The target, an isopenicillin-N N-acyltransferase-like protein from Actinomycetes (possibly one domain of it), had the sequence: MSMNPAPSTFPRLQASGPPLERGRSYGRLAQRQIHGSIQGYAAVFRHYQGWDWNQVQSRATVFMPIIEEFSPATAQEIVGIADGAGVEVADILALNTRSEIMFTSGDPANIPTECTSFCLTPEVTASKRLIAGQNWDWLLHARQTSVVLEVRREDGPDFITLVEAGLLAKVGLNQSGVGICTNTLISSHAEGRPAVPYHVLLRSVLDSDSGDDAAKRIIEASRANSANYLIVDDSGFCQDLETTPVAGGVERLGPSAGVITHANHFLKAELTARDVYVERKRHTLDRLRSIDRSLRTAGSHSLDTVKSALTDHSFEPNSVCQHPNMDLPEPERTCTVAGAILDVTERTMHVAAGNPCEADWRSYGLAR

The starting design, a 74-residue minibinder, had the sequence: MTKKERIKEWYDLIEEYLKKKGNPFLLKIASQMKRVAFNNFDDSEEDIIENIFFFLIKILKRFLSLEELFEIFK

A model of the two together, with the target as the first chain:
Amino acid sequence: MSMNPAPSTFPRLQASGPPLERGRSYGRLAQRQIHGSIQGYAAVFRHYQGWDWNQVQSRATVFMPIIEEFSPATAQEIVGIADGAGVEVADILALNTRSEIMFTSGDPANIPTECTSFCLTPEVTASKRLIAGQNWDWLLHARQTSVVLEVRREDGPDFITLVEAGLLAKVGLNQSGVGICTNTLISSHAEGRPAVPYHVLLRSVLDSDSGDDAAKRIIEASRANSANYLIVDDSGFCQDLETTPVAGGVERLGPSAGVITHANHFLKAELTARDVYVERKRHTLDRLRSIDRSLRTAGSHSLDTVKSALTDHSFEPNSVCQHPNMDLPEPERTCTVAGAILDVTERTMHVAAGNPCEADWRSYGLAR
Amino acid sequence: MTKKERIKEWYDLIEEYLKKKGNPFLLKIASQMKRVAFNNFDDSEEDIIENIFFFLIKILKRFLSLEELFEIFK
């Protein structure tokens, strides 16, 4: 199949209702993109693990009782998405546990996980509002399968998230003023263990009423993977949570001089000995240095300053703004899939579909 | 009879009931879960096969009454 050009915007989808019905709505609206997600990951698992998609599905089903216990509503939504998209429940499970399955089954060096995130507190922004955001670097196929999902419901706050179709959440914010950015971290612990999946935890942040509530949910969960959760809210909450699958394996990072930055390696000394990513993929250090150079300067940062920081090409090829290497086999091609900026005070998410250096930014606000 | 063989019989009963009642939504799910359980796991993995089955039961409980569930297995 020939590669279509990256879209100039991601489709905006509005799903509504109780969990099963909003799942059906999401699945129906994103049917083509969900099939694209399945095809993309089928190729990735075949390439790296030598597995057929049904083997991936089988491994994913281990997580469904865990998801049901953690959030019955999320389990109903997964069933709904499958029904609406005309695919199997095990397909949607596999999409939402692809990180857990990849991390369990493979050499961490073969996992395409790259993210550069930040938070700026009001003291360093021109608007005097907290601004958070990130570049999300991932598999090239995600350019064709990503959507902007808005959920409207009575059983929790409305939210908007930039997400691969069929998955529950990635980067986003909710009507309670809570925002989430995230970075993959990989530790020497049992990554991908049968516990609450990463994307289910990301959704639980969007279900929360405050930054403190969101942080508590992440800290108290039995987590399947390591990850960094950058949690912000409209009352001024701003923390990275560096997490591992081990109970008590959480360290908090607050802003320094009004700024948090993060990439794909542990920063807290308590966890750095556990990091298995940084020695294999040194560019995580360079990306952190680049974003620090851009954002830890004196003066106030505007939205335009932040957008410019996300265009940085220092230390190519695996820069903050990363372009795909088309000489690689397709499952190995990674790139900046999107830039995202969160203004939780205004309940507005700004998205660049594709590389921020060449994509137009579009703004997505939650309705009142 | 092995645990795996017993669980397979339970799946067959579920599929038969759902087919008779004309519930293609739940029948599709049950058939998918049966396929995943029995095409990819062997006798040494009976605990996994069992976990997949009990997850199907949790799904069915959201759509079927307790009386209907008991009818399947009587």

The site was mostly helical, with nonpolar target residues such as L20, M64, V79 and V89 among polar S58 and T61 and acidic E21, E68, D83 and E88. The binder faced it with helices 2 and 3. All structures and outcomes described here were computed, not measured, and real binding may differ.

## Variant 1: Q32->F and N40->L

The variant with Q32->F and N40->L was predicted to bind more weakly than the starting sequence, which remained the working design. On binder helix 2, Q32 had rested against target E88 and hydrogen-bonded to the V89 backbone, while N40 had hydrogen-bonded to target S58. Neither nonpolar replacement could form such a bond, a possible cause, although the variant had no reliable placement from which to read new contacts.

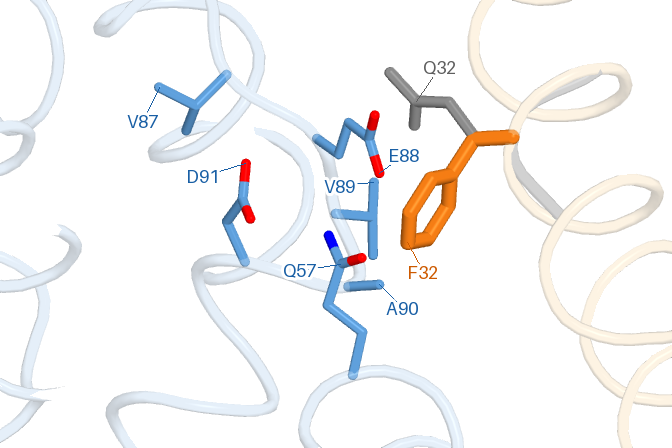
Q32->F overlaid on the earlier pose near target E88 and V89, with the old side chain gray, the new one orange and target residues blue. Each close-up shows one of several predicted models, with close polar atoms joined by dashes; the description keeps to bonds found in a majority of the models.

## Variant 2: Q32->F and F55->L

With Q32->F and F55->L made, recognition of the target was expected to deteriorate. Binder F55, on helix 3, had lain against target M64. Leucine kept the position nonpolar but offered less surface. The binding mode was uncertain, and because Q32->F was again present, the effect of leucine could not be separated.

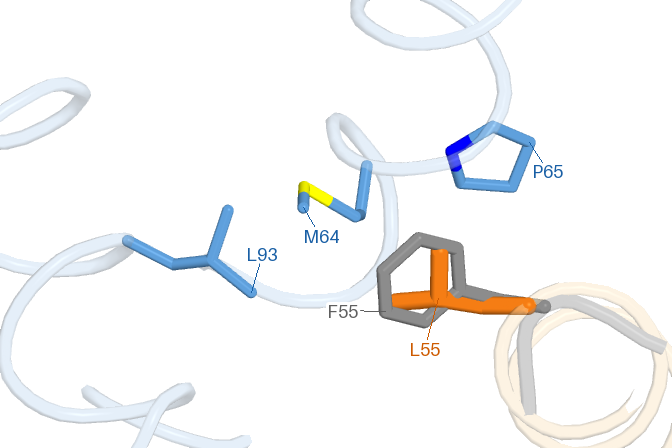
F55->L overlaid on the earlier pose, with target M64, P65 and L93.

## Variant 3: F25->E and K28->H

Owing to F25->E and K28->H, both on helix 2, the modelled interaction was undermined. Binder F25 had covered target V79 and D83, whereas K28 had only grazed G86 and V87. No dependable pose emerged, but a glutamate would plausibly have lost the nonpolar contact and been repelled by D83.

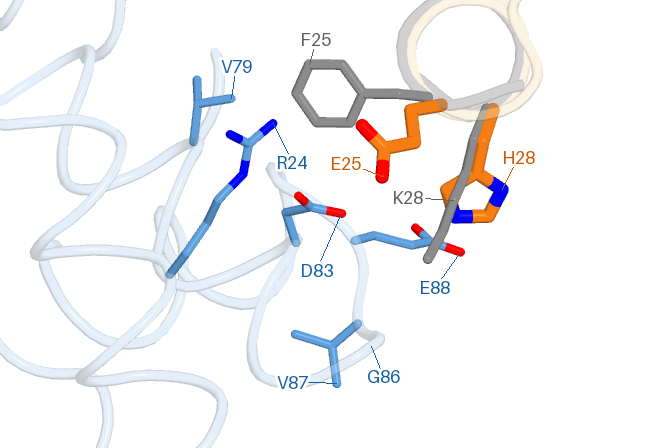
F25->E and K28->H overlaid on the earlier pose, with target V79, D83, G86 and V87.

## Variant 4: N51->Q and F55->R

When the binder took on N51->Q and F55->R, the predicted result was a loss of binding strength. On helix 3, N51 had made only marginal contact with target P65, so the exchange of the F55 ring for a charged group beside target M64 seemed the likelier cause. The variant could not be positioned well enough to check this.

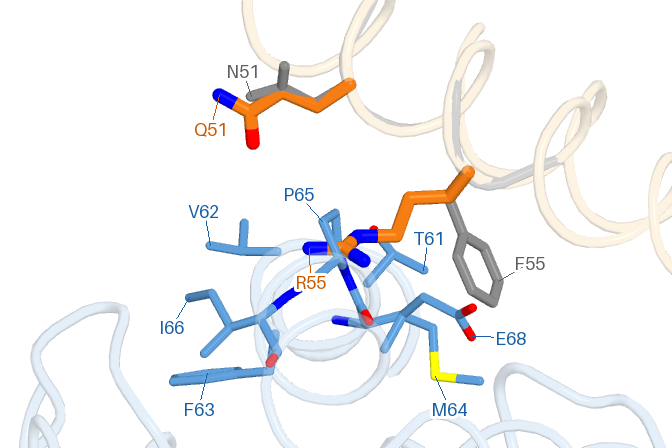
F55->R and N51->Q overlaid on the earlier pose, with target T61, M64, P65 and E68.

## Variant 5: M33->R and N40->Y

The variant carrying M33->R and N40->Y was expected to bind less well than the working design. Binder M33, on helix 2, had just reached target V89, so arginine may have brought a charge into nonpolar surroundings. Tyrosine may also have been too long to reproduce the hydrogen bond from N40 to target S58. The new contacts remained unresolved.

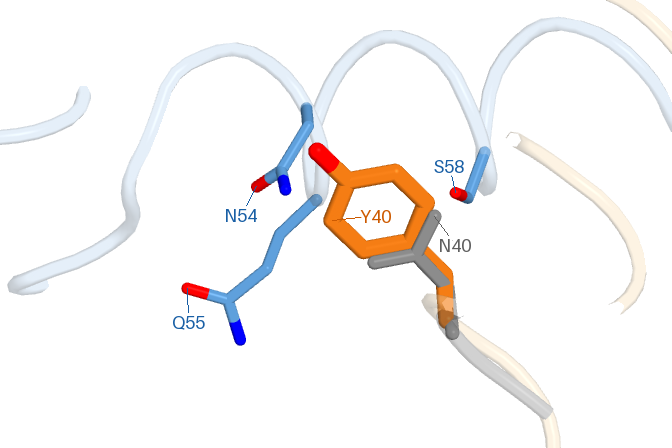
N40->Y overlaid on the earlier pose, with target N54, Q55 and S58.

## Variant 6: V36->Y and R62->H

Once V36->Y and R62->H were made, computed recognition of the target declined. V36 on binder helix 2 had sat against target S58, and R62 on helix 3 had formed a salt bridge with target E68 and leaned on Q76. No convincing pose was found. Tyrosine may have crowded the interface, and the shorter, mostly neutral histidine was unlikely to preserve the salt bridge.

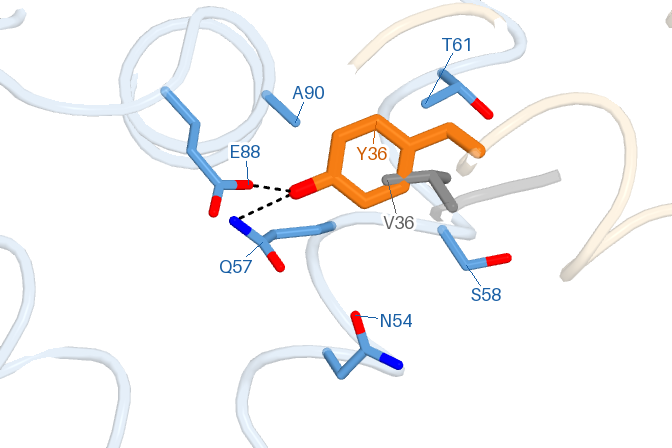
V36->Y, with target Q57, S58, T61 and A90.

## Variant 7: R35->T and R62->K

As a result of R35->T and R62->K, the predicted interaction was weakened. Both binder arginines had formed salt bridges, R35 on helix 2 with target E88 and R62 with target E68. Threonine removed one charge, while lysine kept the other with less reach and fewer hydrogen-bond donors. With the variant's placement in doubt, either could have been responsible.

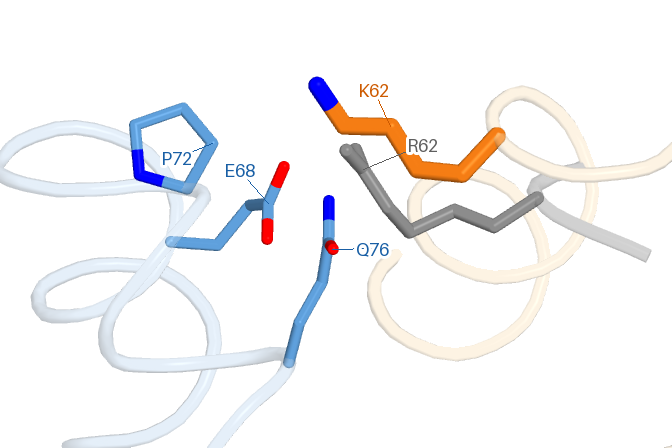
R62->K, with target E68, P72 and Q76.

## Variant 8: V36->I and N51->S

For a binder bearing V36->I and N51->S, the computed result was an improvement in binding. Binder V36 had contacted target S58, whereas I36 packed against T61. Binder S51 settled against target P65, which N51 had hardly reached. Elsewhere, F25 lost its contact with target V79, and N40 its hydrogen bond to target S58.

Isoleucine may have supplied extra nonpolar reach without the bulk of tyrosine, and the small serine may have allowed a closer approach, but neither was tested alone. Both were carried forward in the new working design.

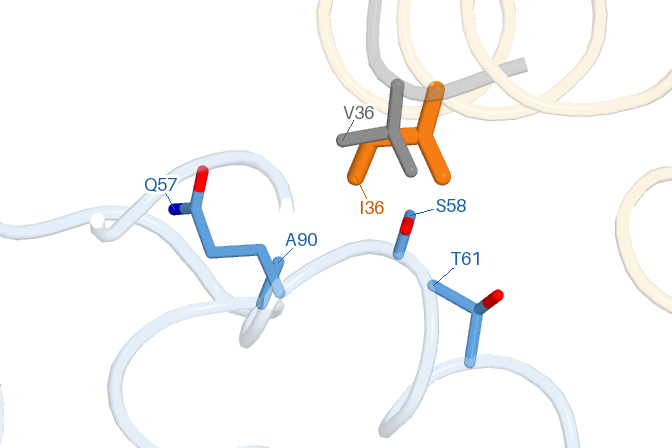
V36->I, with target Q57, S58, T61 and A90.

## Variant 9: E9->K and K34->L

The E9->K and K34->L variant was predicted to bind far more weakly than the working design. Neither binder E9, on helix 1, nor K34, on helix 2, had touched the target consistently, and the variant gave no trustworthy pose. The contacts therefore did not explain the result; an effect on the binder's own fold was one possibility.

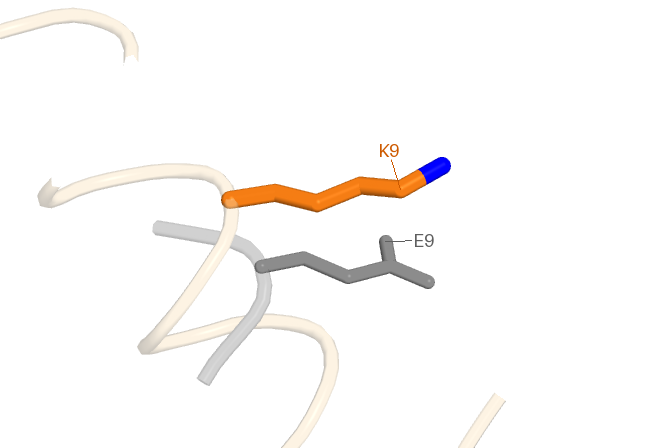
E9->K, with no target residue near enough to be drawn.

## Variant 10: R35->F and I52->A

With R35->F and I52->A in place, recognition was expected to deteriorate sharply. Binder R35 had paired with target E88, and I52, on helix 3, had packed against target T61. Phenylalanine could not keep the charge pair, and alanine probably left a gap where the larger side chain had been. No firm placement was available to distinguish these explanations.

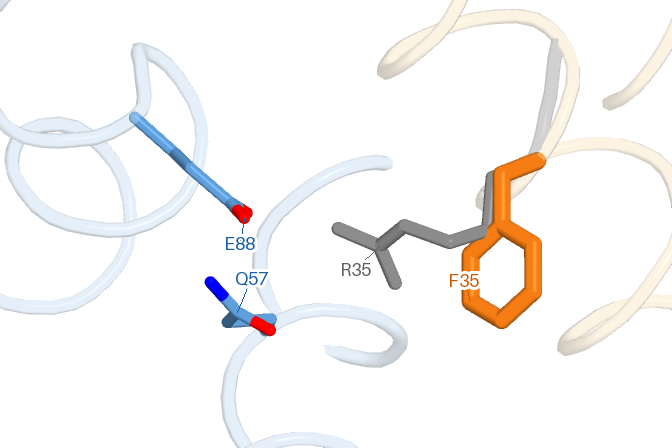
R35->F overlaid on the earlier pose, with target Q57 and E88.

## Variant 11: M33->F and L66->E

Through M33->F and L66->E, the modelled interaction was greatly reinforced. In the working design, binder M33 had rested on target V89; F33 instead reached M64 and V79. Nearby, binder I29 gained contact with target V79 and I36 with M64, while Q32 regained its hydrogen bond to the V89 backbone. Binder Q32 and R35 let go of target E88, and S51 of P65.

The rigid aromatic ring plausibly filled the nonpolar patch better than methionine. Position 66, on helix 4, made no lasting target contact before or after, though an indirect contribution could not be excluded. Both substitutions entered the working design.

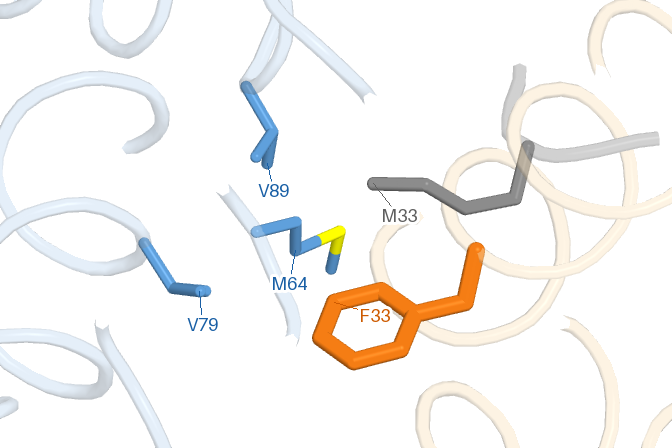
M33->F, with target M64, V79 and V89.

## Variant 12: F25->R and F33->P

When the binder acquired F25->R and F33->P, the prediction was a large loss of binding. Binder F25 had lain against target R24 and D83, and F33 against M64 and V79. Proline removed the latter ring and probably distorted helix 2, while arginine may have been repelled by R24 despite the nearby D83. The variant found no well-defined position on the target.

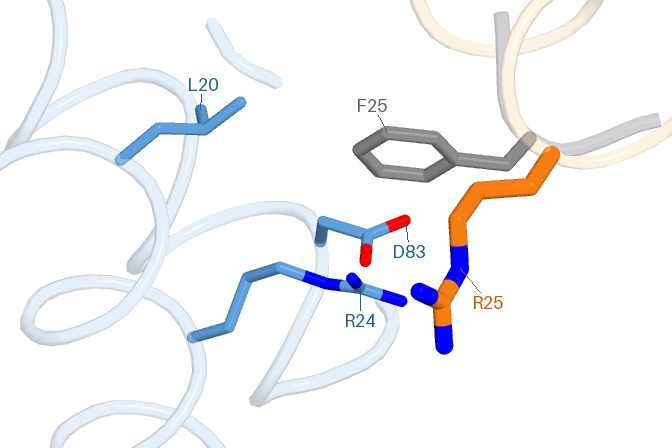
F25->R overlaid on the earlier pose, with target L20, R24 and D83.

## Variant 13: F25->W and F55->R

The variant combining F25->W and F55->R was expected to bind much more weakly than the working design. Binder F55 had spanned target M64, E68, A75, Q76 and V79. In a shifted pose, R55 hydrogen-bonded to T61 and lay against V62 and P65, while W25 met target L20 and V79 instead of R24 and D83.

Binder F33 moved from target M64 and V79 to T61, and I36 also lost M64. New contacts with target E88 and V89 apparently did not compensate. As in variant 4, a charge at position 55 seemed ill suited to the nonpolar patch, although the bulkier tryptophan may have contributed.

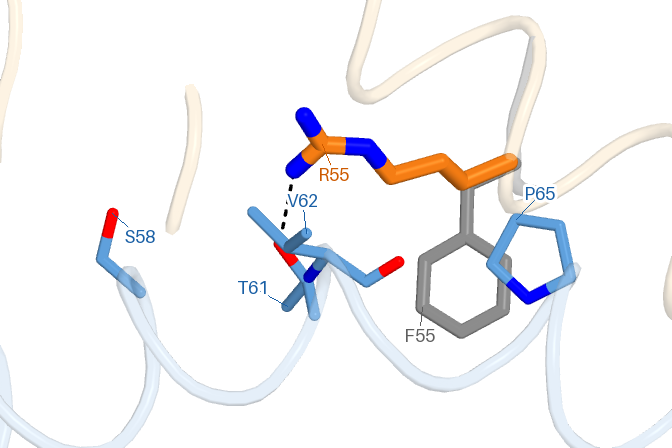
F55->R, with the old binder overlaid on the new pose beside target S58, T61, V62 and P65.

## Variant 14: F55->S and R62->N

After F55->S and R62->N were made, predicted recognition fell steeply. The binder again shifted, and S55 hydrogen-bonded to the target T61 backbone and touched P65 in place of the ring's broad contact. Binder R62 had by then been paired with target E21; N62 instead hydrogen-bonded to Q76.

Binder Q32 and R35 returned to target E88, and F33 gained V89, but I29 and F33 both left V79 and F25 left R24. This suggested that added polar contacts were a poor exchange for the lost packing and the E21 salt bridge. Neither substitution was kept.

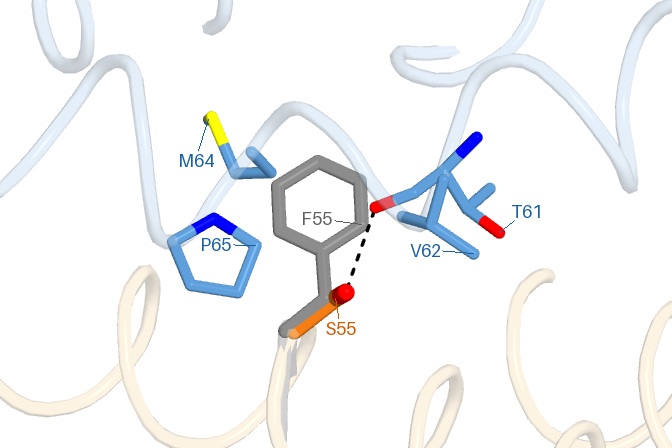
F55->S, with the old binder overlaid on the new pose beside target T61, V62, M64 and P65.

## Final design and preferences of the target

The best design was variant 11, carrying M33->F, V36->I, N51->S and L66->E. It had a confidently modelled interface and was predicted to bind far better than the starting design.

Its sequence was: MTKKERIKEWYDLIEEYLKKKGNPFLLKIASQFKRIAFNNFDDSEEDIIESIFFFLIKILKRFLSEEELFEIFK

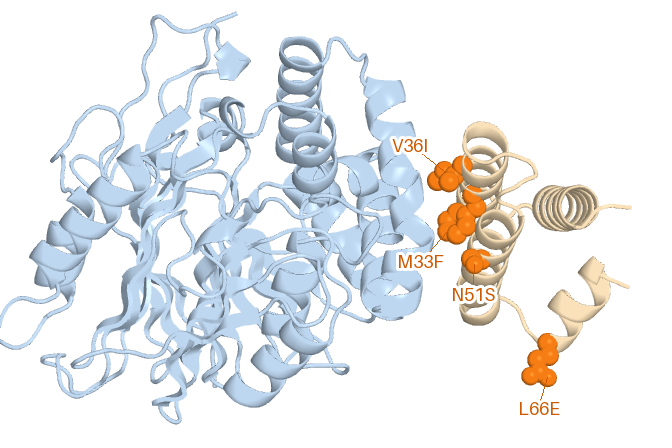
The final complex, with the target pale blue, the binder pale orange and side chains that differ from the start as orange spheres.

The predictions favored a nonpolar core over target M64 and V79, built from aromatic rings at binder positions 33 and 55 and isoleucines at 29, 36, 52 and 59. Binder F25, F41 and F63 extended the packing to target R24 and D83, T61 and V62, and L20, respectively. Around this core, the favored design used amides at 32 and 40 for hydrogen bonds to the target V89 backbone and S58, the latter present again in the final model. Positive side chains at 58 and 62 paired with target E68 and E21, whereas the salt bridge from R35 to target E88 appeared dispensable.

The predictions disfavored variants with smaller or charged residues at 55, arginine or proline at 33, charge or tryptophan at 25, tyrosine at 36 or alanine at 52. They also disfavored those replacing Q32, R35, N40 or R62, and the combination of E9->K and K34->L outside the interface. Because substitutions always came in pairs, each single-position preference remained an inference.